Side-chain replacements in a minibinder against an Enterobacterales DUF935 family protein

Target, the DUF935 family protein: MNYEREINQIVTQGASRQALFALVRDMVDALGRDGGALAFNVLNNALERDMSADAEDVVYDVLDALSGQCNRMCWIGSGDYHLSPQAA

Starting minibinder: MLSERERRELEELAERAVEAARARGFSEENLRELVDFIYLMGERAAERGEFEALKRALRSVISALREEEGLTPAELVSLAKYIVHRALRPARRA

Here is the predicted structure of the unmutated complex.
């Protein structure tokens, strides 16, 4: 539905790790690369706002999973949503 | 609060980023988003004692703006934000 709104609501409400990972995995499943790129953009924008240290850790972990900056077992999708499709 | 020296260094780096972004055809909207982000993070980094890390991150942002040929301006803004956020990420608690 409106994934940007849903991400921002979860982050504002304390950034449940389970909820945020599940939503972003759903975005990638539903929208493919466009979903990963949207999640990457929205989460980077979210870090511009104040949030608790716990929420920050969750957001960073999802960003790391989207960009392959973690163990491959933890990747979301292809783990390259910080890059152009041609560069992937 | 930025010291006078930090403000001048931040302005220099912001100007270099804008020059690189204009060369990539950024719209005025994308330029404003990038500049606003740079100043926001400059203030935050100075308050946290992390201004040297911010400067290194901004040099990496400038390099990305000059060198990443496959990204749109919007994608470059997202990448720039990630570069800075990663550089300023607090140490992960054990």
């Amino acid at each position: 539905m409106n994934y940007e709104r849903e991400i921002n609501q979860i982050v504002t409400q304390g950034a449940s790790r389970q909820a945020l990972f599940a939503l972003v995995r759903d975005m990638v499943d539903a929208l493919g690369r466009d979903g990963g790129a949207l999640a990457f953009n929205v989460l980077n924008n979210a870090l511009e706002r104040d949030m608790s240290a716990d929420a920050e850790d969750v957001v960073y972990d999802v960003l790391d999973a989207l960009s392959g900056q973690c163990n491959r077992m933890c990747w979301i999708g292809s783990g390259d949503y910080h890059l152009s499709p041609q560069a992937a | 609060m930025l010291s006078e020296r930090e403000r001048r260094e931040l302005e220099e780096l912001a100007e270099r980023a804008v020059e690189a972004a204009r060369a990539r055809g950024f719209s005025e909207e994308n330029l404003r988003e990038l500049v606003d982000f740079i100043y926001l993070m400059g203030e935050r980094a100075a308050e946290r004692g992390e201004f040297e890390a911010l400067k290194r991150a901004l040099r990496s942002v400038i390099s990305a703006l000059r060198e990443e040929e496959g990204l749109t301006p919007a994608e470059l803004v997202s990448l720039a934000k990630y570069i800075v956020h990663r550089a300023l990420r607090p140490a992960r608690r054990a």

Every structure and outcome here reflects a computed view of the interface, not a laboratory measurement.

1. The Ala74Ile form of the binder is predicted to grip the target more tightly than the starting design. Ala74, in helix 4, makes no lasting contact, and isoleucine only grazes target Asn41. The larger hydrophobic group may cover a little more surface, though so light a touch is a thin explanation. This variant becomes the template, the best design so far and the basis for further replacements.

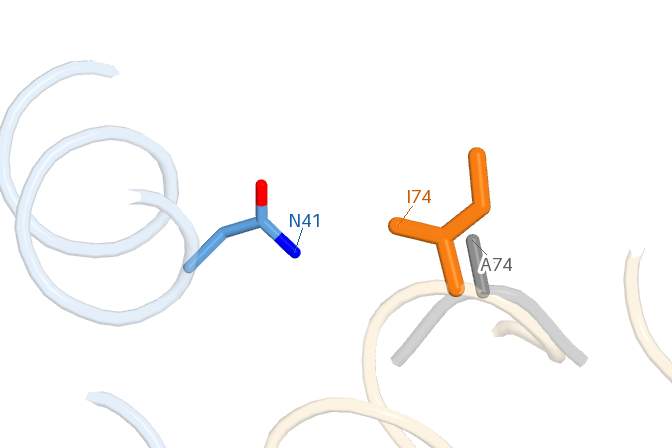
Ala74Ile beside target Asn41, with the old side chain gray, the new one orange and the target blue. In every panel, a dashed line is a polar contact in that particular model; only those that persist from model to model count as bonds in the text.

2. The modelled interface after Leu79Ala/His85Arg is plausibly far less stable than the template's. In helix 4, Leu79 rests against target His82, while His85 nestles among target Asn44, Leu47 and Tyr60 and hydrogen-bonds to the Asn44 backbone. The variant cannot be placed reliably on the target. Either the lost leucine surface or the lost ring could be responsible, and neither replacement is kept.

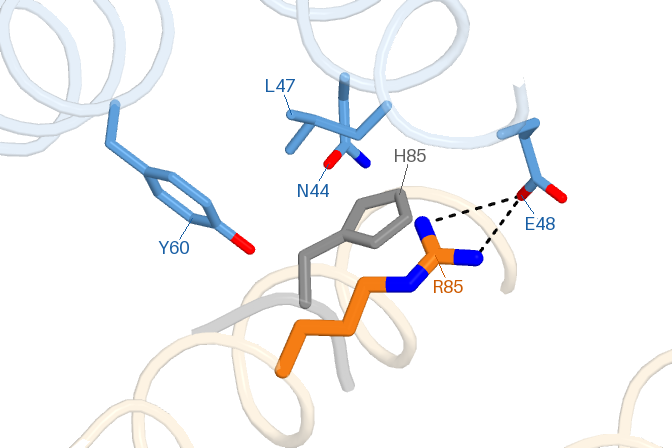
His85Arg with target Asn44, Leu47, Glu48 and Tyr60.

3. With Glu67Asp/Ile74Val under evaluation, the resulting binder is predicted to be about as tight as the template. Neither acid at position 67, in helix 3, engages the target steadily, and valine brushes target Asn41 just as isoleucine does. Both sites seem to tolerate a shorter side chain of similar chemistry. The template keeps Glu67 and Ile74.

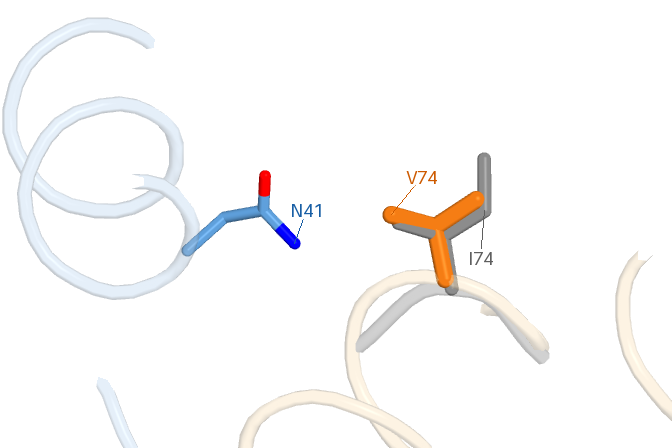
Ile74Val next to target Asn41.

4. The Arg89Met form is expected to hold the target far less tightly. Arg89, in the loop after helix 4, lies against target Tyr60 and forms salt bridges with target Asp57 and Asp64. Methionine offers a long, flexible chain without the charge, and no dependable binding mode emerges. The likely cost is the pairing with this acidic patch, and Arg89 stays.

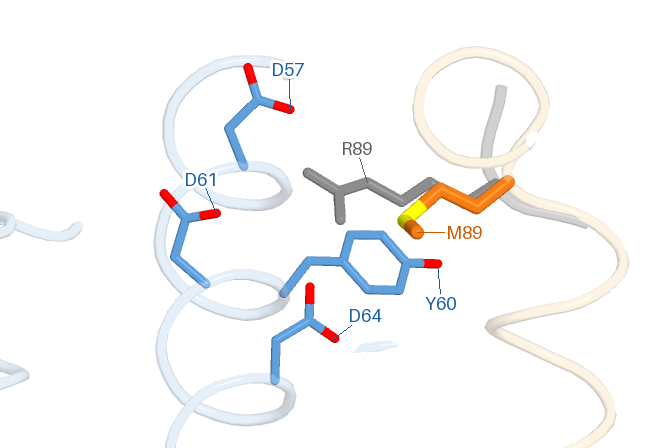
Arg89Met with target Asp57, Tyr60, Asp61 and Asp64.

5. After Arg89Leu, the computed interface is plausibly much less stable than the template's. Leucine could in principle cover target Tyr60, but it cannot pair with the nearby aspartates, and the binder's placement is again uncertain. Hydrophobic bulk alone appears insufficient here, and the template is unchanged.

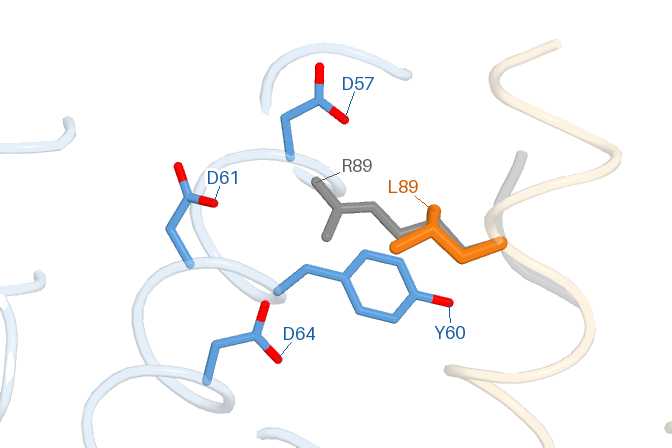
Arg89Leu overlaid on the template's pose, with target Asp57, Tyr60, Asp61 and Asp64.

6. His85Arg is evaluated alone, and the result is a looser predicted binder than the template. Arginine leaves the histidine's niche among target Asn44, Leu47 and Tyr60 for a salt bridge with target Glu48. The binder shifts, and its Phe37, Leu40 and Arg44 lose hold of that glutamate. New links from binder Arg86 to the target Gln69 backbone and from binder Arg92 to target Asp61 apparently do not compensate. The niche seems to suit a compact polar ring, and His85 stays.

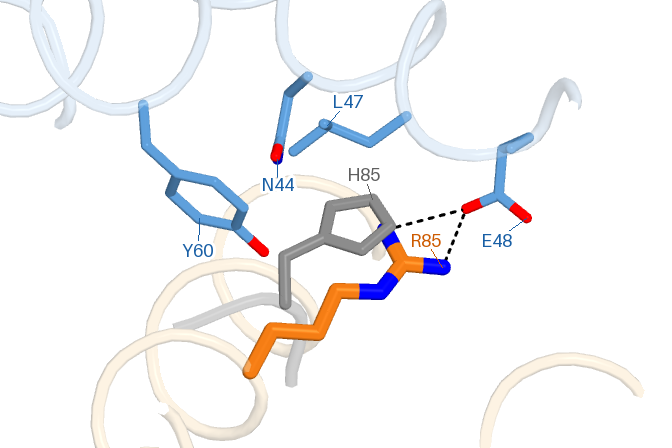
His85Arg shown against target Asn44, Leu47, Glu48 and Tyr60.

7. The Asn30Gln/Glu68Gln form is predicted to grip the target far more tightly. Position 30, in helix 2, has no stable target contact before or after. Loop residue 68 skims target Leu83 and Ser84 as glutamate, and Ser84, Pro85 and Gln86 as glutamine. The clearer gains are nearby: the binder's Gly70 backbone hydrogen-bonds to target Arg33, and its Glu75 forms a salt bridge with that arginine while leaning on target Leu83. Removing a charge may let the loop settle, but neither replacement is isolated. Both enter the template.

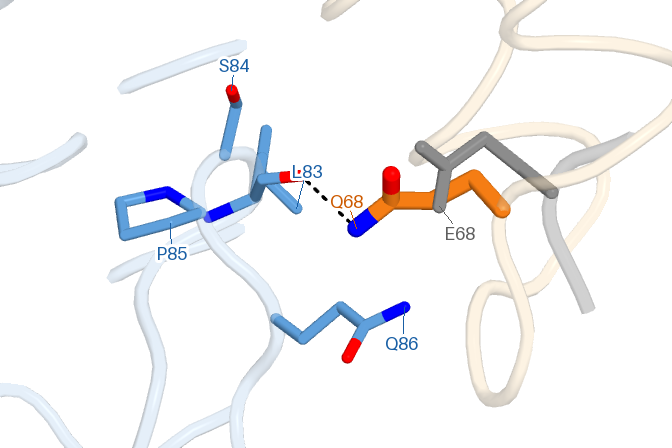
Glu68Gln alongside target Leu83, Ser84, Pro85 and Gln86.

8. The modelled interface after Leu10Ala is plausibly far less stable. Neither residue at this helix 1 position holds the target, so the effect is presumably indirect, perhaps through looser packing within the binder. Binder Gly70 and Glu75 let go of target Arg33, and Glu75 also leaves target Ala37. Fresh contacts with target Leu47, His82 and Ser84 do not make up the difference, and Leu10 is retained.

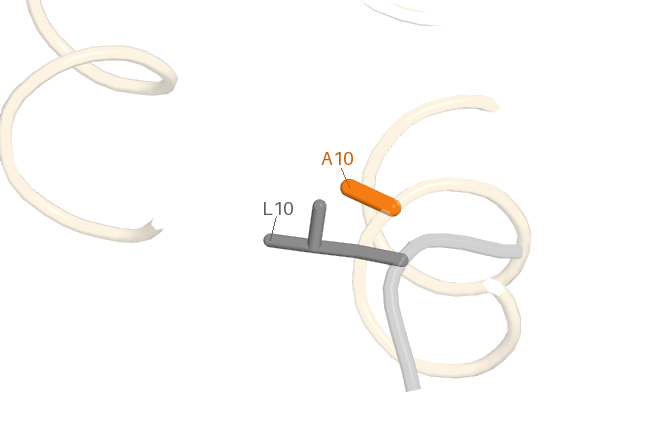
Leu10Ala, with no target residue near enough to draw.

9. The pair under evaluation is Leu71Glu/Ile74Met, and the resulting binder is computed to be looser than the template. Loop residue 71 trades hydrophobic contact with target Leu83 for a hydrogen bond to the target Ser84 backbone, while Met74 settles against target Asn41. Binder Arg89 gains a salt bridge to target Asp64, but Gly70 and Glu75 lose target Arg33, and Glu75 slips off Leu83. A disturbed loop could explain this, though the replacements cannot be judged separately. Both are dropped.

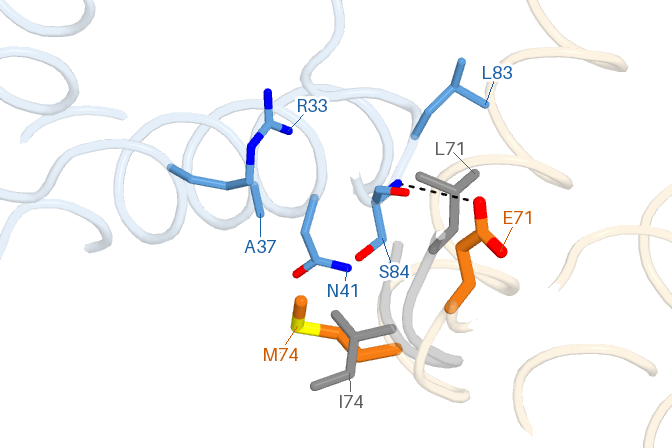
Leu71Glu/Ile74Met with target Arg33, Ala37, Asn41, Leu83 and Ser84.

10. The Leu40Arg form is expected to grip the target about as tightly as the template. Leu40, in helix 2, sits against target Glu48, and arginine turns that contact into a salt bridge. Meanwhile binder Lys81 loses its own bridge to Glu48, and binder Leu71 leaves target Leu83. The glutamate seems merely to exchange one positive partner for another, and Leu40 remains.

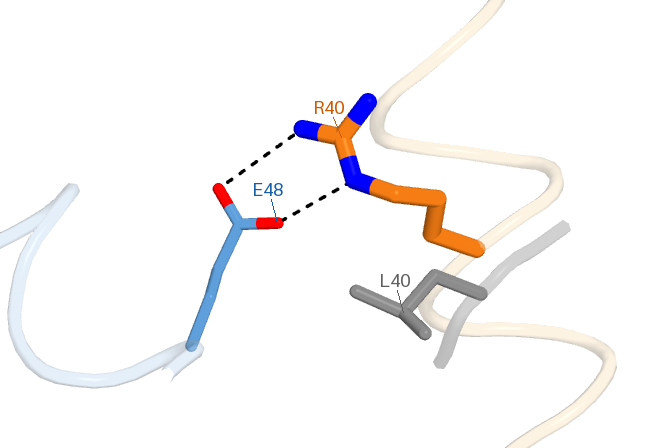
Leu40Arg beside target Glu48.

11. After Leu71Tyr/Lys81Tyr/Arg89Lys, the predicted interface is plausibly much less stable, with no trustworthy arrangement of the complex. In the template, Leu71 touches target Leu83, and Arg89 engages target Asp57 and Tyr60. Lys81, in helix 4, lies along target Asn44, hydrogen-bonds to Asn45 and pairs with Glu48. Tyrosine cannot supply that charge, and lysine lacks arginine's flat guanidinium group, but the blame cannot be divided. The template stands.

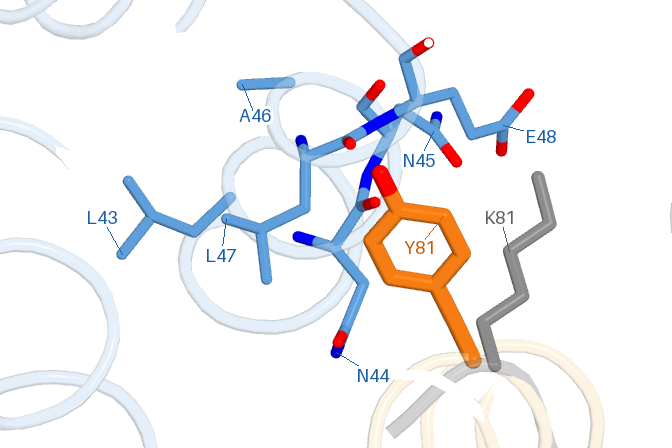
Lys81Tyr overlaid on the template's pose, with target Leu43 through Glu48.

12. Here the replacement is Leu79Arg, and it yields a looser predicted binder than the template. Leu79 in helix 4 only brushes target Phe40, Leu83 and Ser84, and arginine keeps a faint touch on Phe40 and Ser84. Binder Leu71 and Glu75 come away from target Leu83, and binder Gly70 loses target Arg33. A charge probably sits poorly among these largely hydrophobic neighbours, and Leu79 is kept.

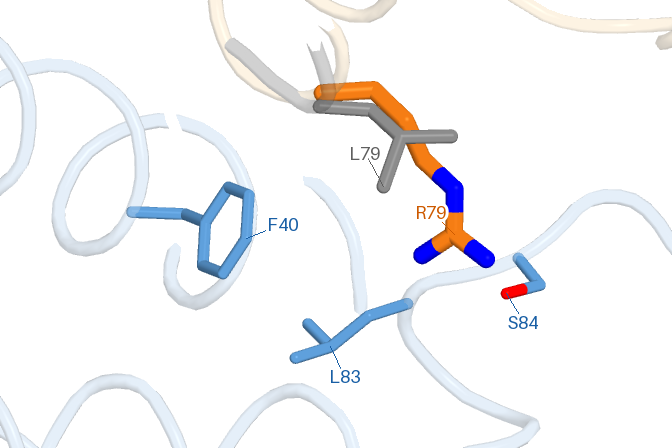
Leu79Arg with target Phe40, Leu83 and Ser84.

13. The Gly70Ile/Leu71Val/Pro90Glu form is modelled as holding the target far less tightly. Among these loop residues, position 70 switches its backbone hydrogen bond from target Arg33 to Ser84, valine preserves the contact with target Leu83, and position 90 loses a glancing touch on target Glu56. Binder Glu75 gives up target Arg33, Ala37 and Leu83, although contacts appear elsewhere with target Asp64, Gln69 and His82. The loop may need glycine's flexibility, which this combination cannot establish. None is carried forward.

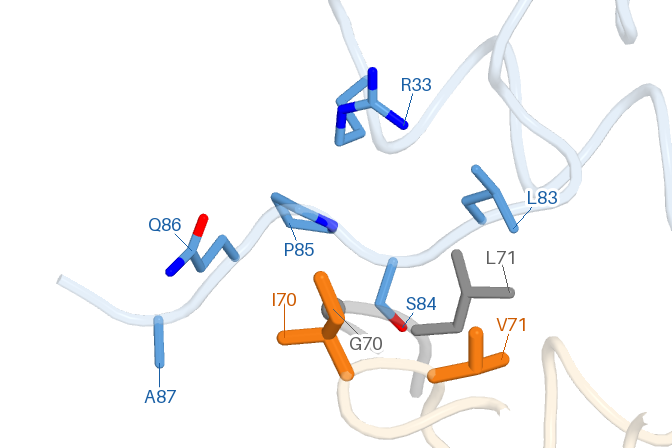
Gly70Ile/Leu71Val with target Arg33 and Leu83 through Ala87.

14. The computed interface after Gln68Ile/Tyr82Arg is plausibly far less stable, and the binder finds no convincing position. Gln68 merely skims the target, whereas Tyr82, in helix 4, fits against target Phe40, Leu63, Ser67 and Gln69 and hydrogen-bonds to Asp64 and Ser67. An aromatic ring with a polar tip suits that mixed surface, so its loss is the likelier cause, though untested alone. Both replacements are discarded.

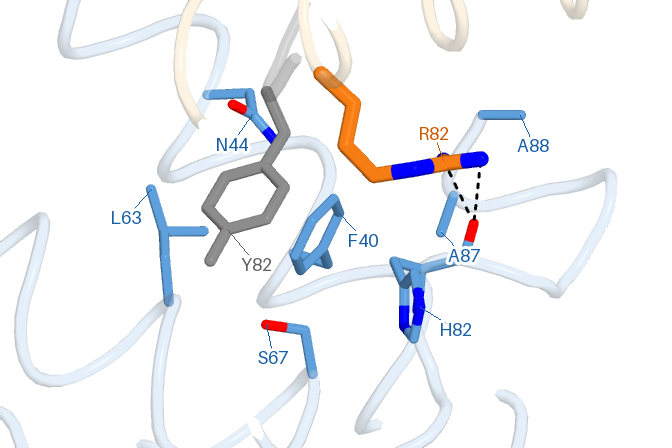
Tyr82Arg with target residues including Phe40, Asn44, Leu63 and Ser67.

15. With Met1Ser/Gly42Ala/Ser78Gly under evaluation, the resulting binder is predicted to be tighter than the template. Positions 1 and 42 have no persistent target contact in either form. In helix 4, Gly78 forgoes serine's contact with target Phe40 and hydrogen bond to Asn41, but keeps the backbone bond to target Asn44. Binder Arg44 now leans on target Glu48, while Glu75 leaves target Ala37. These contacts do not readily explain the gain. Alanine may steady helix 2, or glycine may allow a closer approach. All three join the template.

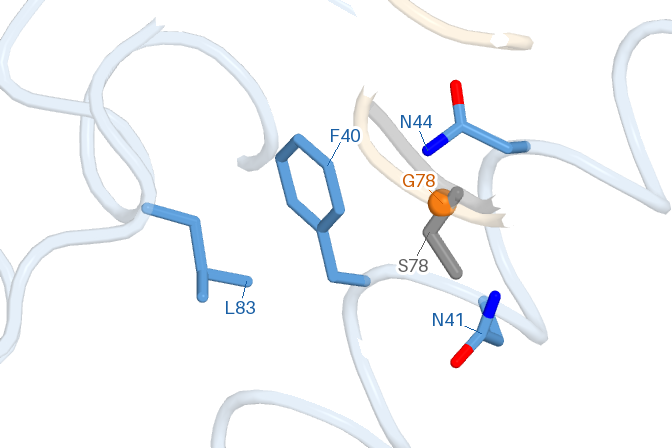
Ser78Gly with target Phe40, Asn41, Asn44 and Leu83.

16. The Phe37His form is expected to grip the target about as tightly as the template. Either ring at this helix 2 position rests on target Glu48, and histidine adds a hydrogen bond to it. That bond may only repay the cost of shedding water from the polar groups. Phe37 stays.

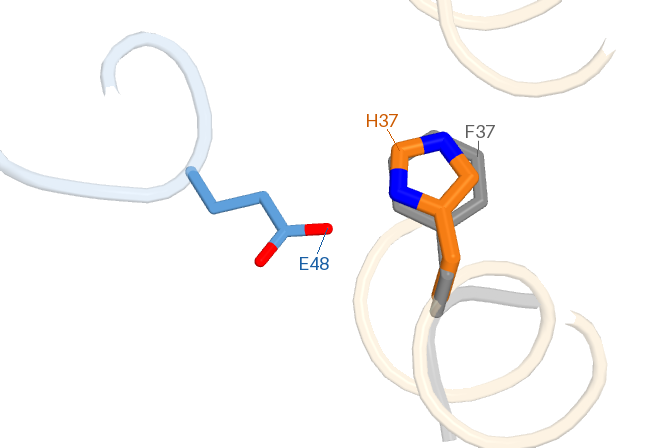
Phe37His next to target Glu48.

17. After Gly70Asp/Gly78Asn/His85Arg, the modelled interface is plausibly much less stable, and no reliable complex emerges. The template's Gly70 and Gly78 bond through their backbones to target Arg33 and Asn44 respectively, and added side chains could crowd these close approaches. His85Arg was already unfavourable alone on an earlier template, so it probably contributes. The template is unchanged.

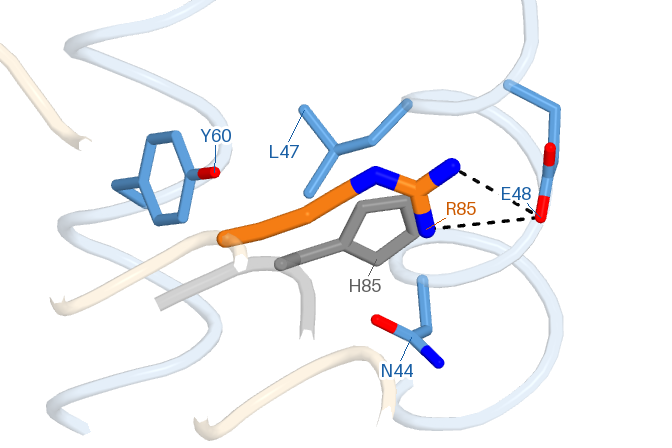
His85Arg in the setting of target Asn44, Leu47, Glu48 and Tyr60.

18. The pair evaluated is Gln68Glu/His85Lys, and it gives a far looser predicted binder than the template. Glu68 keeps glutamine's hydrogen bond to the target Ser84 backbone and also engages that serine's side chain and target Leu83. Lys85 abandons the histidine's niche for target Glu48, as arginine did in trial 6. The binder shifts, making new contacts with target Tyr60, His82 and Ser84 while its Phe37, Leu40 and Arg44 lose Glu48. The parallel suggests that a long cation at position 85 pulls the binder out of register, though the charge at 68 may also count. Neither is adopted.

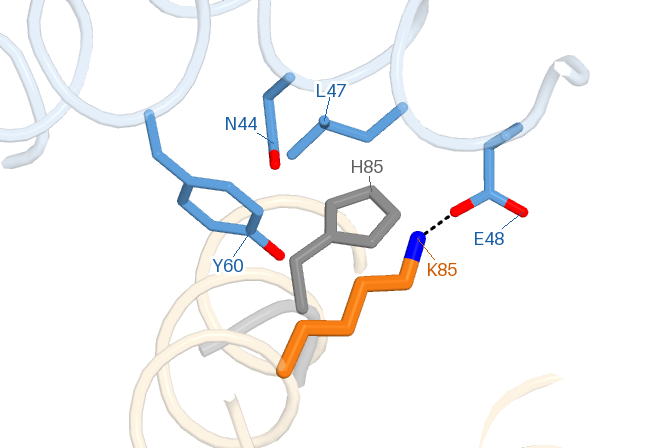
His85Lys with target Asn44, Leu47, Glu48 and Tyr60.

The best design overall is the template from trial 15. It carries Met1Ser/Asn30Gln/Gly42Ala/Glu68Gln/Ala74Ile/Ser78Gly and is predicted to bind far more tightly than the starting design, through a confidently modelled interface.

Final sequence: SLSERERRELEELAERAVEAARARGFSEEQLRELVDFIYLMAERAAERGEFEALKRALRSVISALREQEGLTPIELVGLAKYIVHRALRPARRA

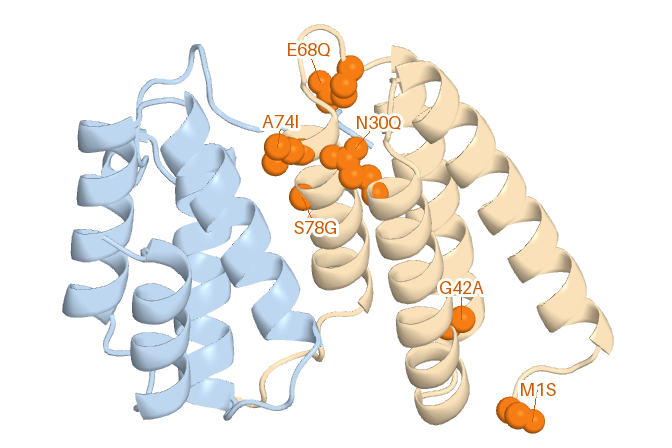
The final complex, with the target pale blue, the binder pale orange and side chains that differ from the start as orange spheres.

Against this target, the predictions favour an interface carried by binder helix 4 and its flanking loops. Tyr82 supplies a hydrogen-bonding aromatic for the surface around target Phe40, Leu63 and Ser67, and His85 supplies a compact polar ring for target Asn44, Leu47 and Tyr60. Positive side chains at binder positions 81, 86, 89 and 92 meet target Glu48, Asp64 and Asp57. From helix 2, Phe37, Leu40 and Arg44 gather around target Glu48, where an added hydrogen bond or salt bridge brings no clear advantage.

The predictions also favour keeping binder Gly70 and Glu75 on target Arg33, with leucines at 71 and 79 and a branched hydrophobic residue at 74. Neutral Gln68 and small Gly78 belong to the preferred design, although each arrived with other replacements. The changes to avoid are long cations at 85, hydrophobic substitutes for Arg89, a positive charge at 79, and trimming Leu10, which appears to support the interface without touching the target.